User: The target is a type VI secretion system amidase immunity protein from Lysobacter.

Target sequence: MIRLALLMAALGMATDADATTTEARLTLKKWGLAHCVATHVEGHREPGGAAMAGYFQTGSHQSEEAYRNVRSFFDAWVVERPSVPKLPGTDLSLMTCINAYESPEYEQVVREQDRFL

Starting minibinder sequence: DLEKEFKGMTFKELLIKAFKALIEKNKKGKPIEVFGEPQNFKNPAEIYLFLKDFDKDSLIKLLLEIFS

Predicted starting complex, target first:
Amino acid sequence: MIRLALLMAALGMATDADATTTEARLTLKKWGLAHCVATHVEGHREPGGAAMAGYFQTGSHQSEEAYRNVRSFFDAWVVERPSVPKLPGTDLSLMTCINAYESPEYEQVVREQDRFL
Amino acid sequence: DLEKEFKGMTFKELLIKAFKALIEKNKKGKPIEVFGEPQNFKNPAEIYLFLKDFDKDSLIKLLLEIFS
Repeated sequence: MIRLALLMAALGMATDADATTTEARLTLKKWGLAHCVATHVEGHREPGGAAMAGYFQTGSHQSEEAYRNVRSFFDAWVVERPSVPKLPGTDLSLMTCINAYESPEYEQVVREQDRFL
Repeated sequence: DLEKEFKGMTFKELLIKAFKALIEKNKKGKPIEVFGEPQNFKNPAEIYLFLKDFDKDSLIKLLLEIFS
């Protein structure tokens, strides 16, 4: 009885600390996708901007550098690694944003911003 | 001293404060100028998108203009 309760309390404390950092990273990660949509997906400035505002307000990163680094990642990705359609006139900018968001490179960029928490 | 207060704040705190202040000005229908330039914010997303590119020093300058 007591040993199980102590184990659950220890797990709860460690989980809370990891959960706080995990939640902060996820919120910044979503902010970056919203930036990509607002900036690089034609006609989506308002819904992308609204999402950016929401994730910024609920986020935990305190320094401009965190947001600049995330923004710079997407801006570079869109130029260097766009999704290329087979048919002329097809716009794959949303797919480009989603591919950047899912990349292991982006996961690393987001983890690097922990120093701004 | 407002300037001392703002200089002690983080970028996140300054941007949120400016965002809320401009929402309130916009809600009241007051003409909004930022550094001498008229602004017409159609919704809160446009206010955020306007502010997101400011650095900390520019946000402090803006807040001093609003609250001084």

All structures and binding changes here are computed predictions, not experimental observations.

The first step is E46N, at a binder glutamate that forms a salt bridge with target R45. Is the variant predicted to bind more strongly than its parent, the starting design?

Expert: No, far more weakly. No reliable bound structure emerges. Losing the negative charge beside target R45 may contribute, as may the shorter side chain.

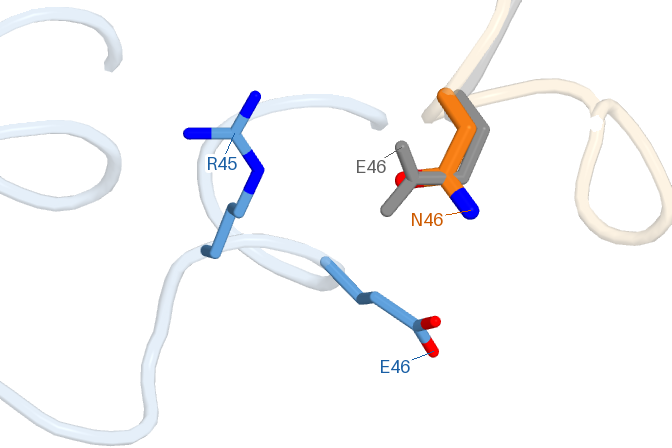
Binder E46N beside target R45 and E46, with the old side chain gray, the new one orange and target residues blue. The close-ups each come from a single predicted structure, whose polar contacts are dashed; a bond that most other predictions lack is treated as absent in the text.

User: Binder A45 rests against target E46, G49 and A50. Is the target expected to be bound less tightly after A45F?

Expert: Yes, much less tightly, and the binder cannot be placed with confidence. Alanine probably lets the two helices approach closely, leaving no room for a ring.

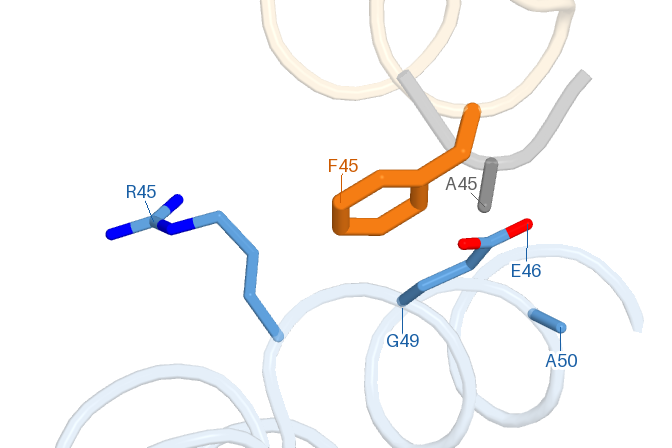
Binder A45F with target R45, E46, G49 and A50.

User: Binder T10 hydrogen-bonds to target Q62, binder K12 to the backbone of target F56, Q57 and G59, and binder D55 grazes target E64. Give me a call on T10S, K12L and D55H together: keep, cut, or indifferent?

Expert: Cut; predicted binding worsens sharply, leaving the complex uncertain. Leucine cannot supply lysine's side-chain hydrogen bonds, although any of the three replacements could be responsible.

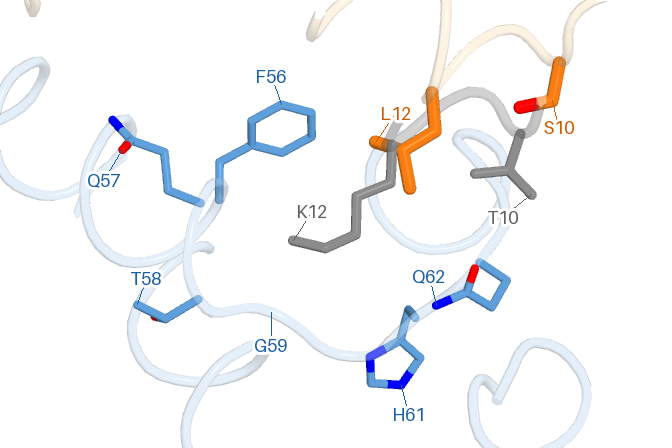
Binder K12L and T10S with target F56, Q57, G59 and Q62.

User: Binder D53 forms a salt bridge with target R71. Is D53E predicted to improve on the parent?

Expert: Yes, an improvement, and this variant becomes the parent. The salt bridge persists, so the contacts alone do not explain the gain. Glutamate's extra methylene may let it reach the arginine more comfortably.

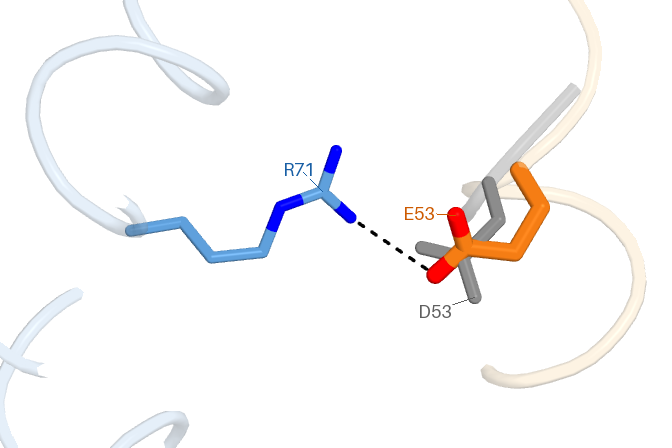
Binder D53E with target R71.

User: Binder K52 lies against target M52, near the like charge of target R71. What's the predicted binding outcome of K52V?

Expert: A reduction. Valine touches target W31 and its backbone hydrogen-bonds to target R71, but binder K12 loses two hydrogen bonds and binder F19 leaves target Q57. Giving up the methionine contact may cost more than relieving the repulsion gains.

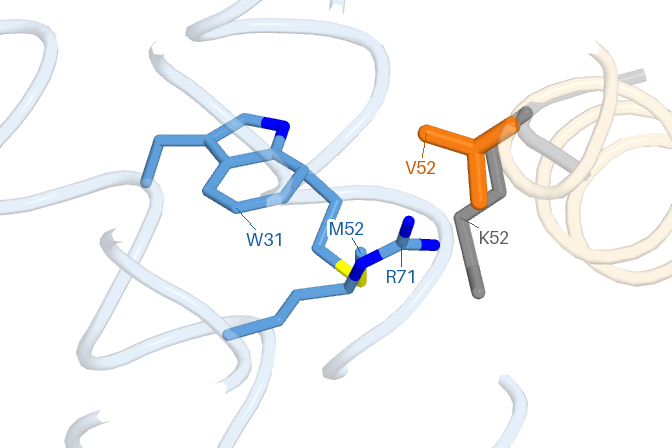
Binder K52V with target W31, M52 and R71.

User: Binder K12 bonds to the target backbone, while binder E46 and E53 pair with target R45 and R71. Do K12P, E46D and E53K together improve modelled recognition?

Expert: No, it worsens greatly, with no dependable binding arrangement. Proline removes hydrogen-bond donors, aspartate shortens an acid, and lysine puts positive charge near an arginine. Each is a plausible cause.

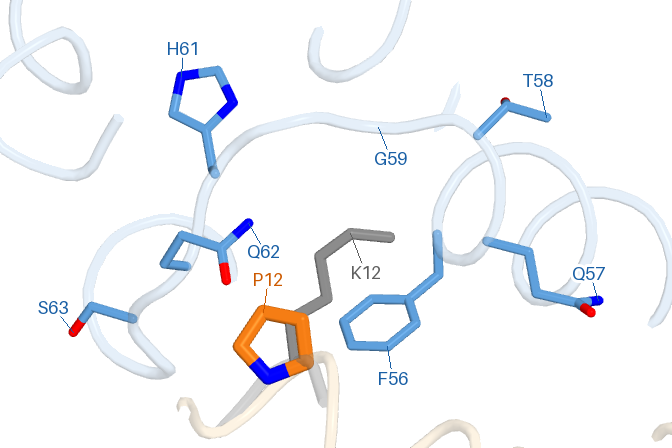
Binder K12P, overlaid on the earlier design's pose, with target F56, Q57, G59 and Q62.

User: In the binder's third helix, A45 meets target E46, G49 and A50, and binder E46 pairs with target R45. Binder Y48 hydrogen-bonds to target W31 and covers target M52, A53 and F56. Is a variant with A45M, E46W and Y48M predicted to be stronger than the parent?

Expert: No, far weaker, and its position on the target is unresolved. Crowding, lost charge and the missing tyrosine ring could all contribute.

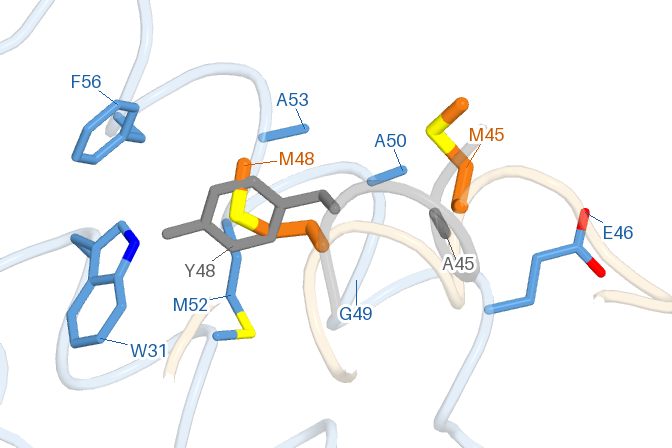
Binder Y48M and A45M with target W31, G49, M52 and F56.

User: Binder I16 contacts target F56 and Q57. Is the target expected to be bound less tightly after I16E?

Expert: Yes, less tightly. Glutamate retains only the contact with target F56, and a carboxylate is probably a poorer neighbor for that ring than a hydrocarbon side chain.

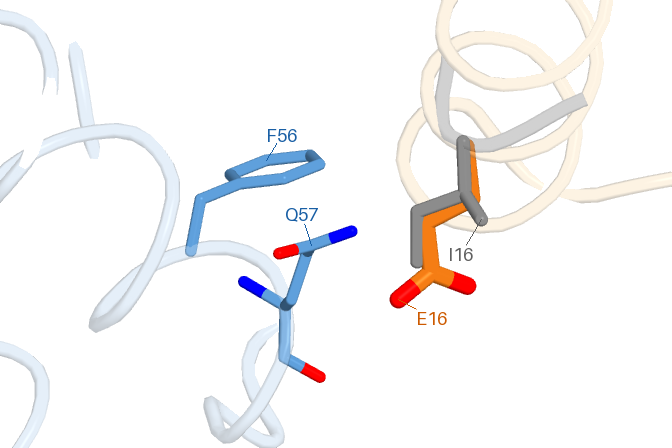
Binder I16E with target F56 and Q57.

User: Y48E alone replaces the binder tyrosine that meets target W31, M52, A53 and F56. Keep, cut, or indifferent?

Expert: Cut; computed binding falls steeply, and no convincing complex forms. This patch is largely nonpolar, so it would likely strip water from the charge without offering it a partner.

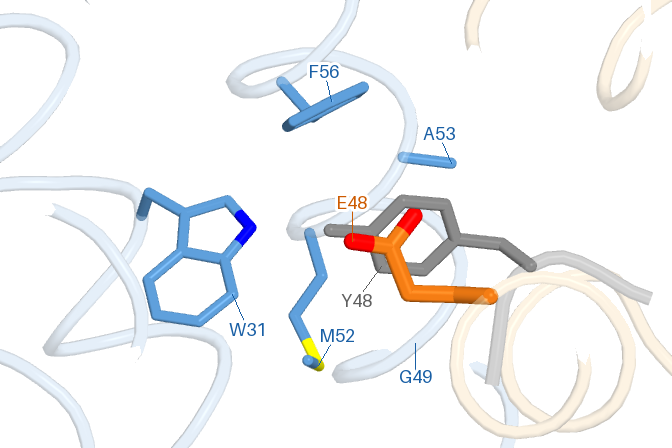
Binder Y48E with target W31, M52, A53 and F56.

User: Binder F11 lies against target F56, S63 and E64, binder L15 touches target F56, and binder K56 brushes target E64. Are F11D, L15I and K56E together predicted to improve on the parent?

Expert: No, they are a setback. Binder D11 hydrogen-bonds to the backbone of target E64, binder I15 touches target F56 and E64, and binder E56 has no lasting contact. Binder K12 rearranges its hydrogen bonds, and binder T10 loses target Q62. Lost aromatic packing may outweigh the new bonds, but the replacements cannot be judged separately.

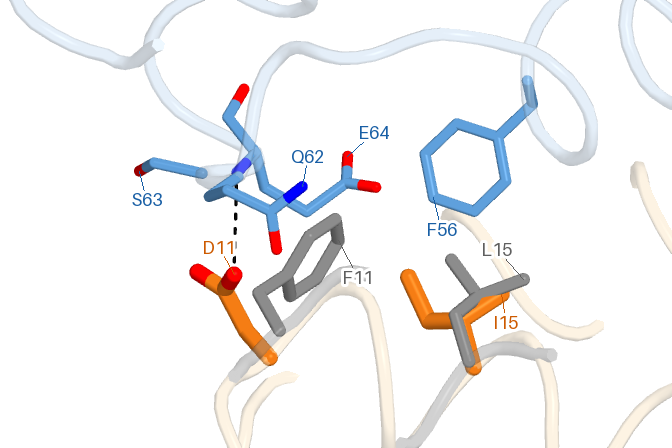
Binder F11D and L15I with target F56, Q62, S63 and E64.

User: Binder N43 touches target E46, binder E46 pairs with target R45, and binder Y48 hydrogen-bonds to target W31. What's the predicted outcome of combining N43F, E46R and Y48F?

Expert: A large reduction. Binder F43 still touches target E46, and binder F48 keeps the nonpolar contacts without the hydrogen bond. Binder R46 finds no stable partner. Repulsion from target R45 is a possible cause, though this step does not isolate it.

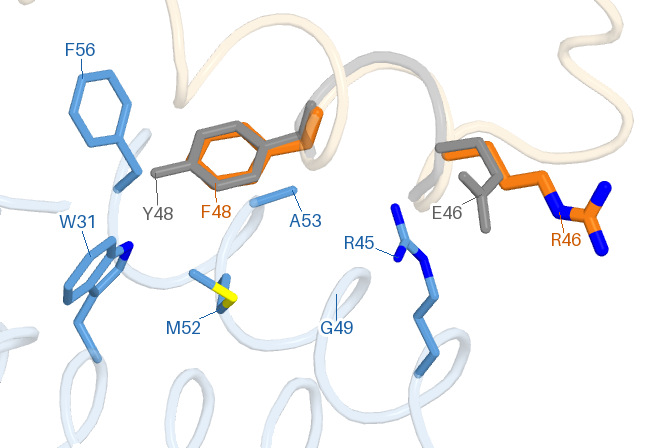
Binder Y48F and E46R with target W31, R45, M52 and F56.

User: Binder K12 runs along target F56 and Q62 while bonding to the target backbone. Does K12S alone improve modelled recognition?

Expert: No, recognition becomes far worse, with no trustworthy placement. Serine is probably too short to reproduce lysine's packing or reach the backbone carbonyls where the target helix ends.

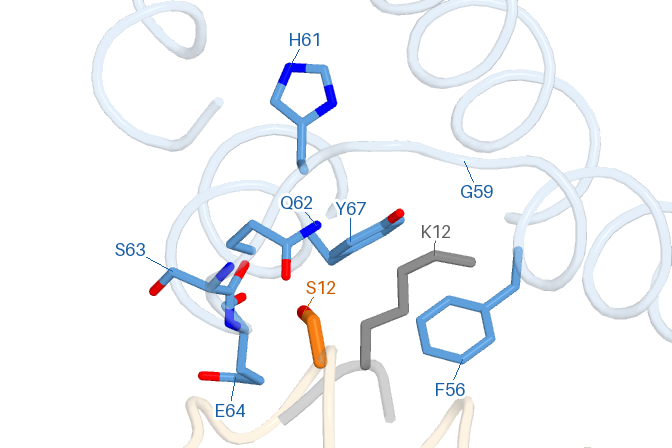
Binder K12S with target F56, G59, H61 and Q62.

User: Binder F19 leans on target Q57. Is the F19I variant predicted to be a stronger binder than the parent?

Expert: No, much weaker. Isoleucine makes no persistent target contact, and binder K12, I16 and A45 each lose an interaction. The spread of losses suggests that the ring helps seat the binder as a whole.

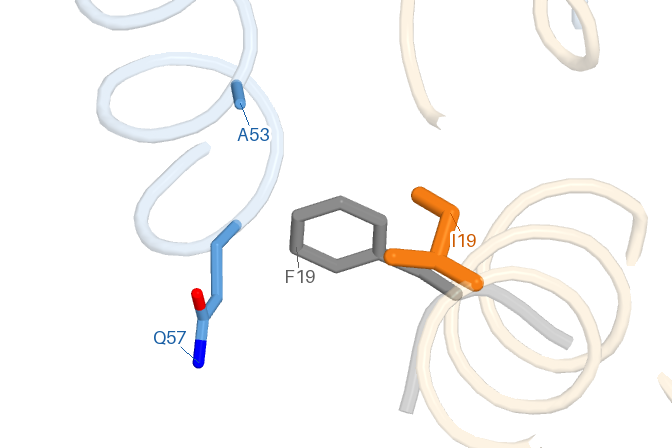
Binder F19I with target A53 and Q57.

User: Binder N43, in a loop, touches target E46. Is the target expected to be bound less tightly after N43K?

Expert: No, about equally tightly, so the parent stays. Lysine touches the same glutamate without forming a salt bridge. Binder I16 loses target Q57, and binder E46 loses its bridge to target R45, suggesting that this bridge alone does not explain the E46N result.

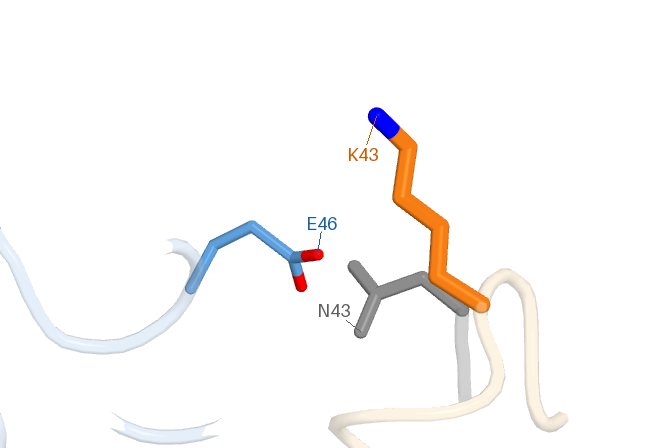
Binder N43K with target E46.

User: K12T replaces the binder lysine that bonds to the backbone of target F56, Q57 and G59. Your call: keep, cut, or indifferent?

Expert: Cut; predicted binding is far worse, and the bound geometry is uncertain. Like serine, threonine lacks the length and positive charge that seem to suit this site.

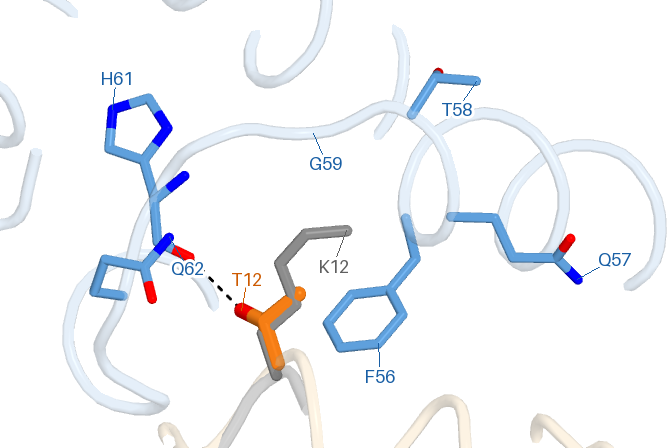
Binder K12T with target F56, Q57, G59 and Q62.

User: Binder I16 contacts target F56 and Q57, binder F19 contacts target Q57, and binder loop residue Q39 has no regular target partner. Are I16L, F19Y and Q39R together predicted to improve on the parent?

Expert: Yes, an improvement, and all three join D53E in the parent. Leucine keeps both contacts, tyrosine skims target A53 and Q57, and arginine makes no sustained contact. These contacts do not explain the gain or single out a replacement. Unlike I16E and F19I, however, this step preserves a nonpolar side chain and an aromatic ring.

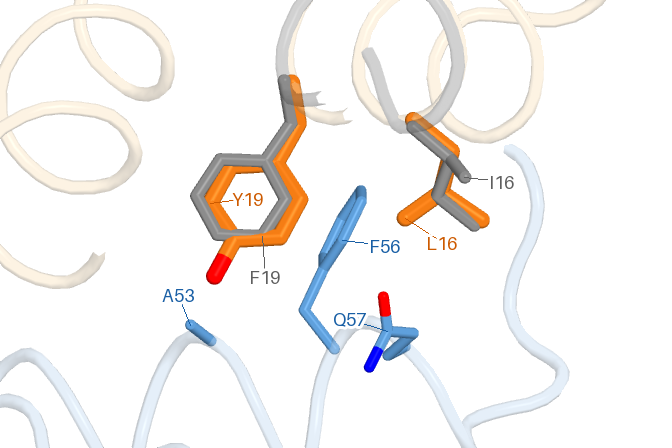
Binder I16L and F19Y with target A53, F56 and Q57.

User: Binder L49 sits against target R45 and G49. What's the computed binding outcome of L49V?

Expert: A large reduction. Valine only grazes target G49, binder A45 loses target E46, and the salt bridge to target R45 disappears. A new backbone hydrogen bond from binder K56 to target E64 does not compensate. Leucine's extra reach probably supports this edge of the interface.

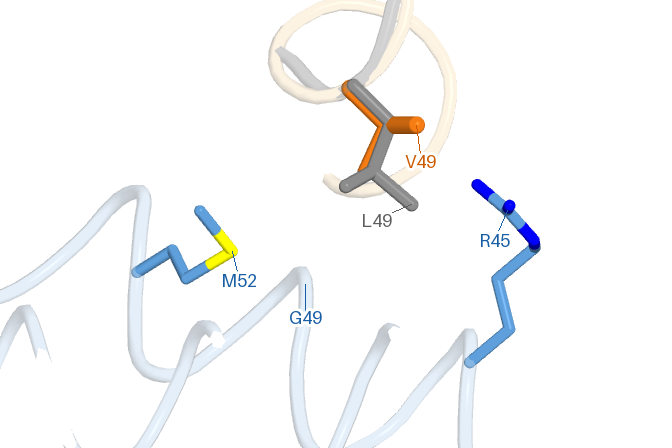
Binder L49V with target R45, G49 and M52.

User: Binder L15 touches target F56, binder Y48 meets target W31, M52, A53 and F56, and binder F54 brushes target E64. Do L15I, Y48I and F54M together improve predicted recognition?

Expert: No, it worsens greatly, and no reliable complex emerges. Isoleucine may cover the nonpolar patch less well than tyrosine's flat ring, though the other two replacements could also matter.

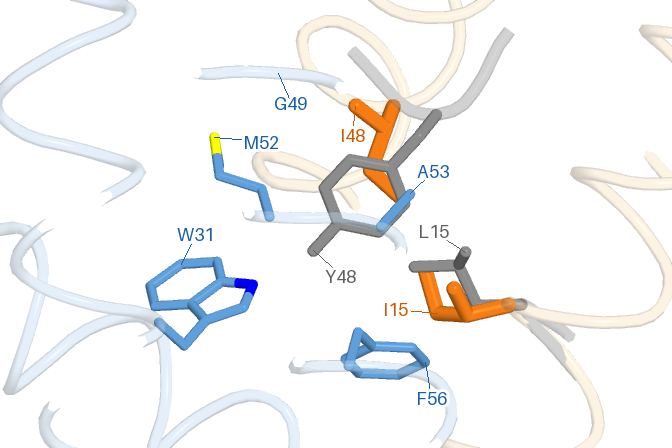
Binder Y48I and L15I with target W31, M52, A53 and F56.

User: Y48F alone removes the binder hydroxyl that hydrogen-bonds to target W31. Is this variant predicted to bind more strongly than the parent?

Expert: Yes, more strongly, and it becomes the parent. Phenylalanine nestles against target W31 as well as M52, A53 and F56. Binder F11 gains target Y67, while binder K12 gives up its hydrogen bonds to target F56 and Q57. A wholly nonpolar ring may settle better into this patch. The earlier loss with N43F, E46R and Y48F therefore more likely reflects the other replacements, although the parent differs.

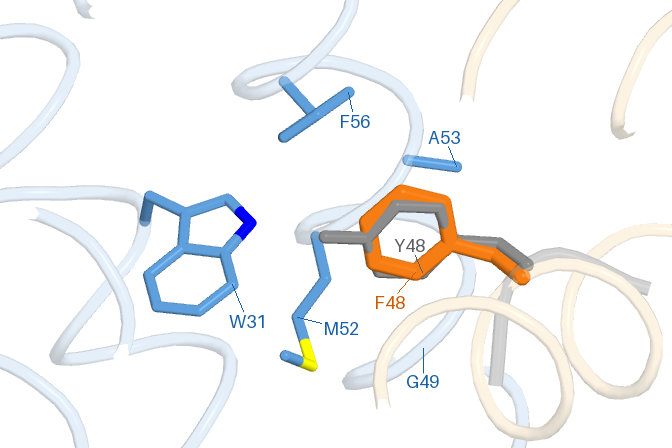
Binder Y48F with target W31, M52, A53 and F56.

User: Which design is best overall, and what does this target want from a binder?

Expert: The best carries I16L, F19Y, Q39R, Y48F and D53E, and is predicted to bind far better than the start.

Final sequence: DLEKEFKGMTFKELLLKAYKALIEKNKKGKPIEVFGEPRNFKNPAEIFLFLKEFDKDSLIKLLLEIFS

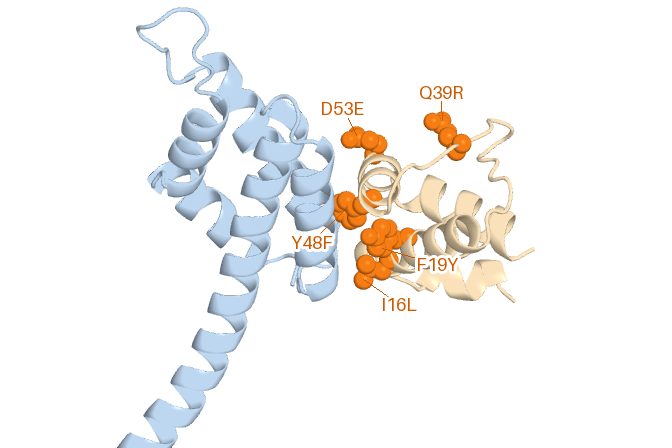
The whole final complex, with the target pale blue, the binder pale orange and side chains that differ from the start as orange spheres.

The predictions favor a nonpolar center around target F56, supplied by binder F11, L15, L16 and F48. Binder position 48 does best with phenylalanine, and position 19 also appears to need an aromatic ring. Along the neighboring target helix surface, they favor a small alanine at binder position 45 and leucine's reach at 49.

Around that center, they favor long charged side chains. Binder K12 reaches the backbone of target G59, binder K52 lies against target M52, and binder E46 and E53 pair with target R45 and R71. Binder T10 hydrogen-bonds to target Q62, though its importance is not tested alone, and binder position 43 tolerates lysine.

On the binder, the predictions argue against acids at 16 or 48, bulk at 45, shorter side chains at 12, 49 or 52, and removing the acid at 46 or the ring at 19.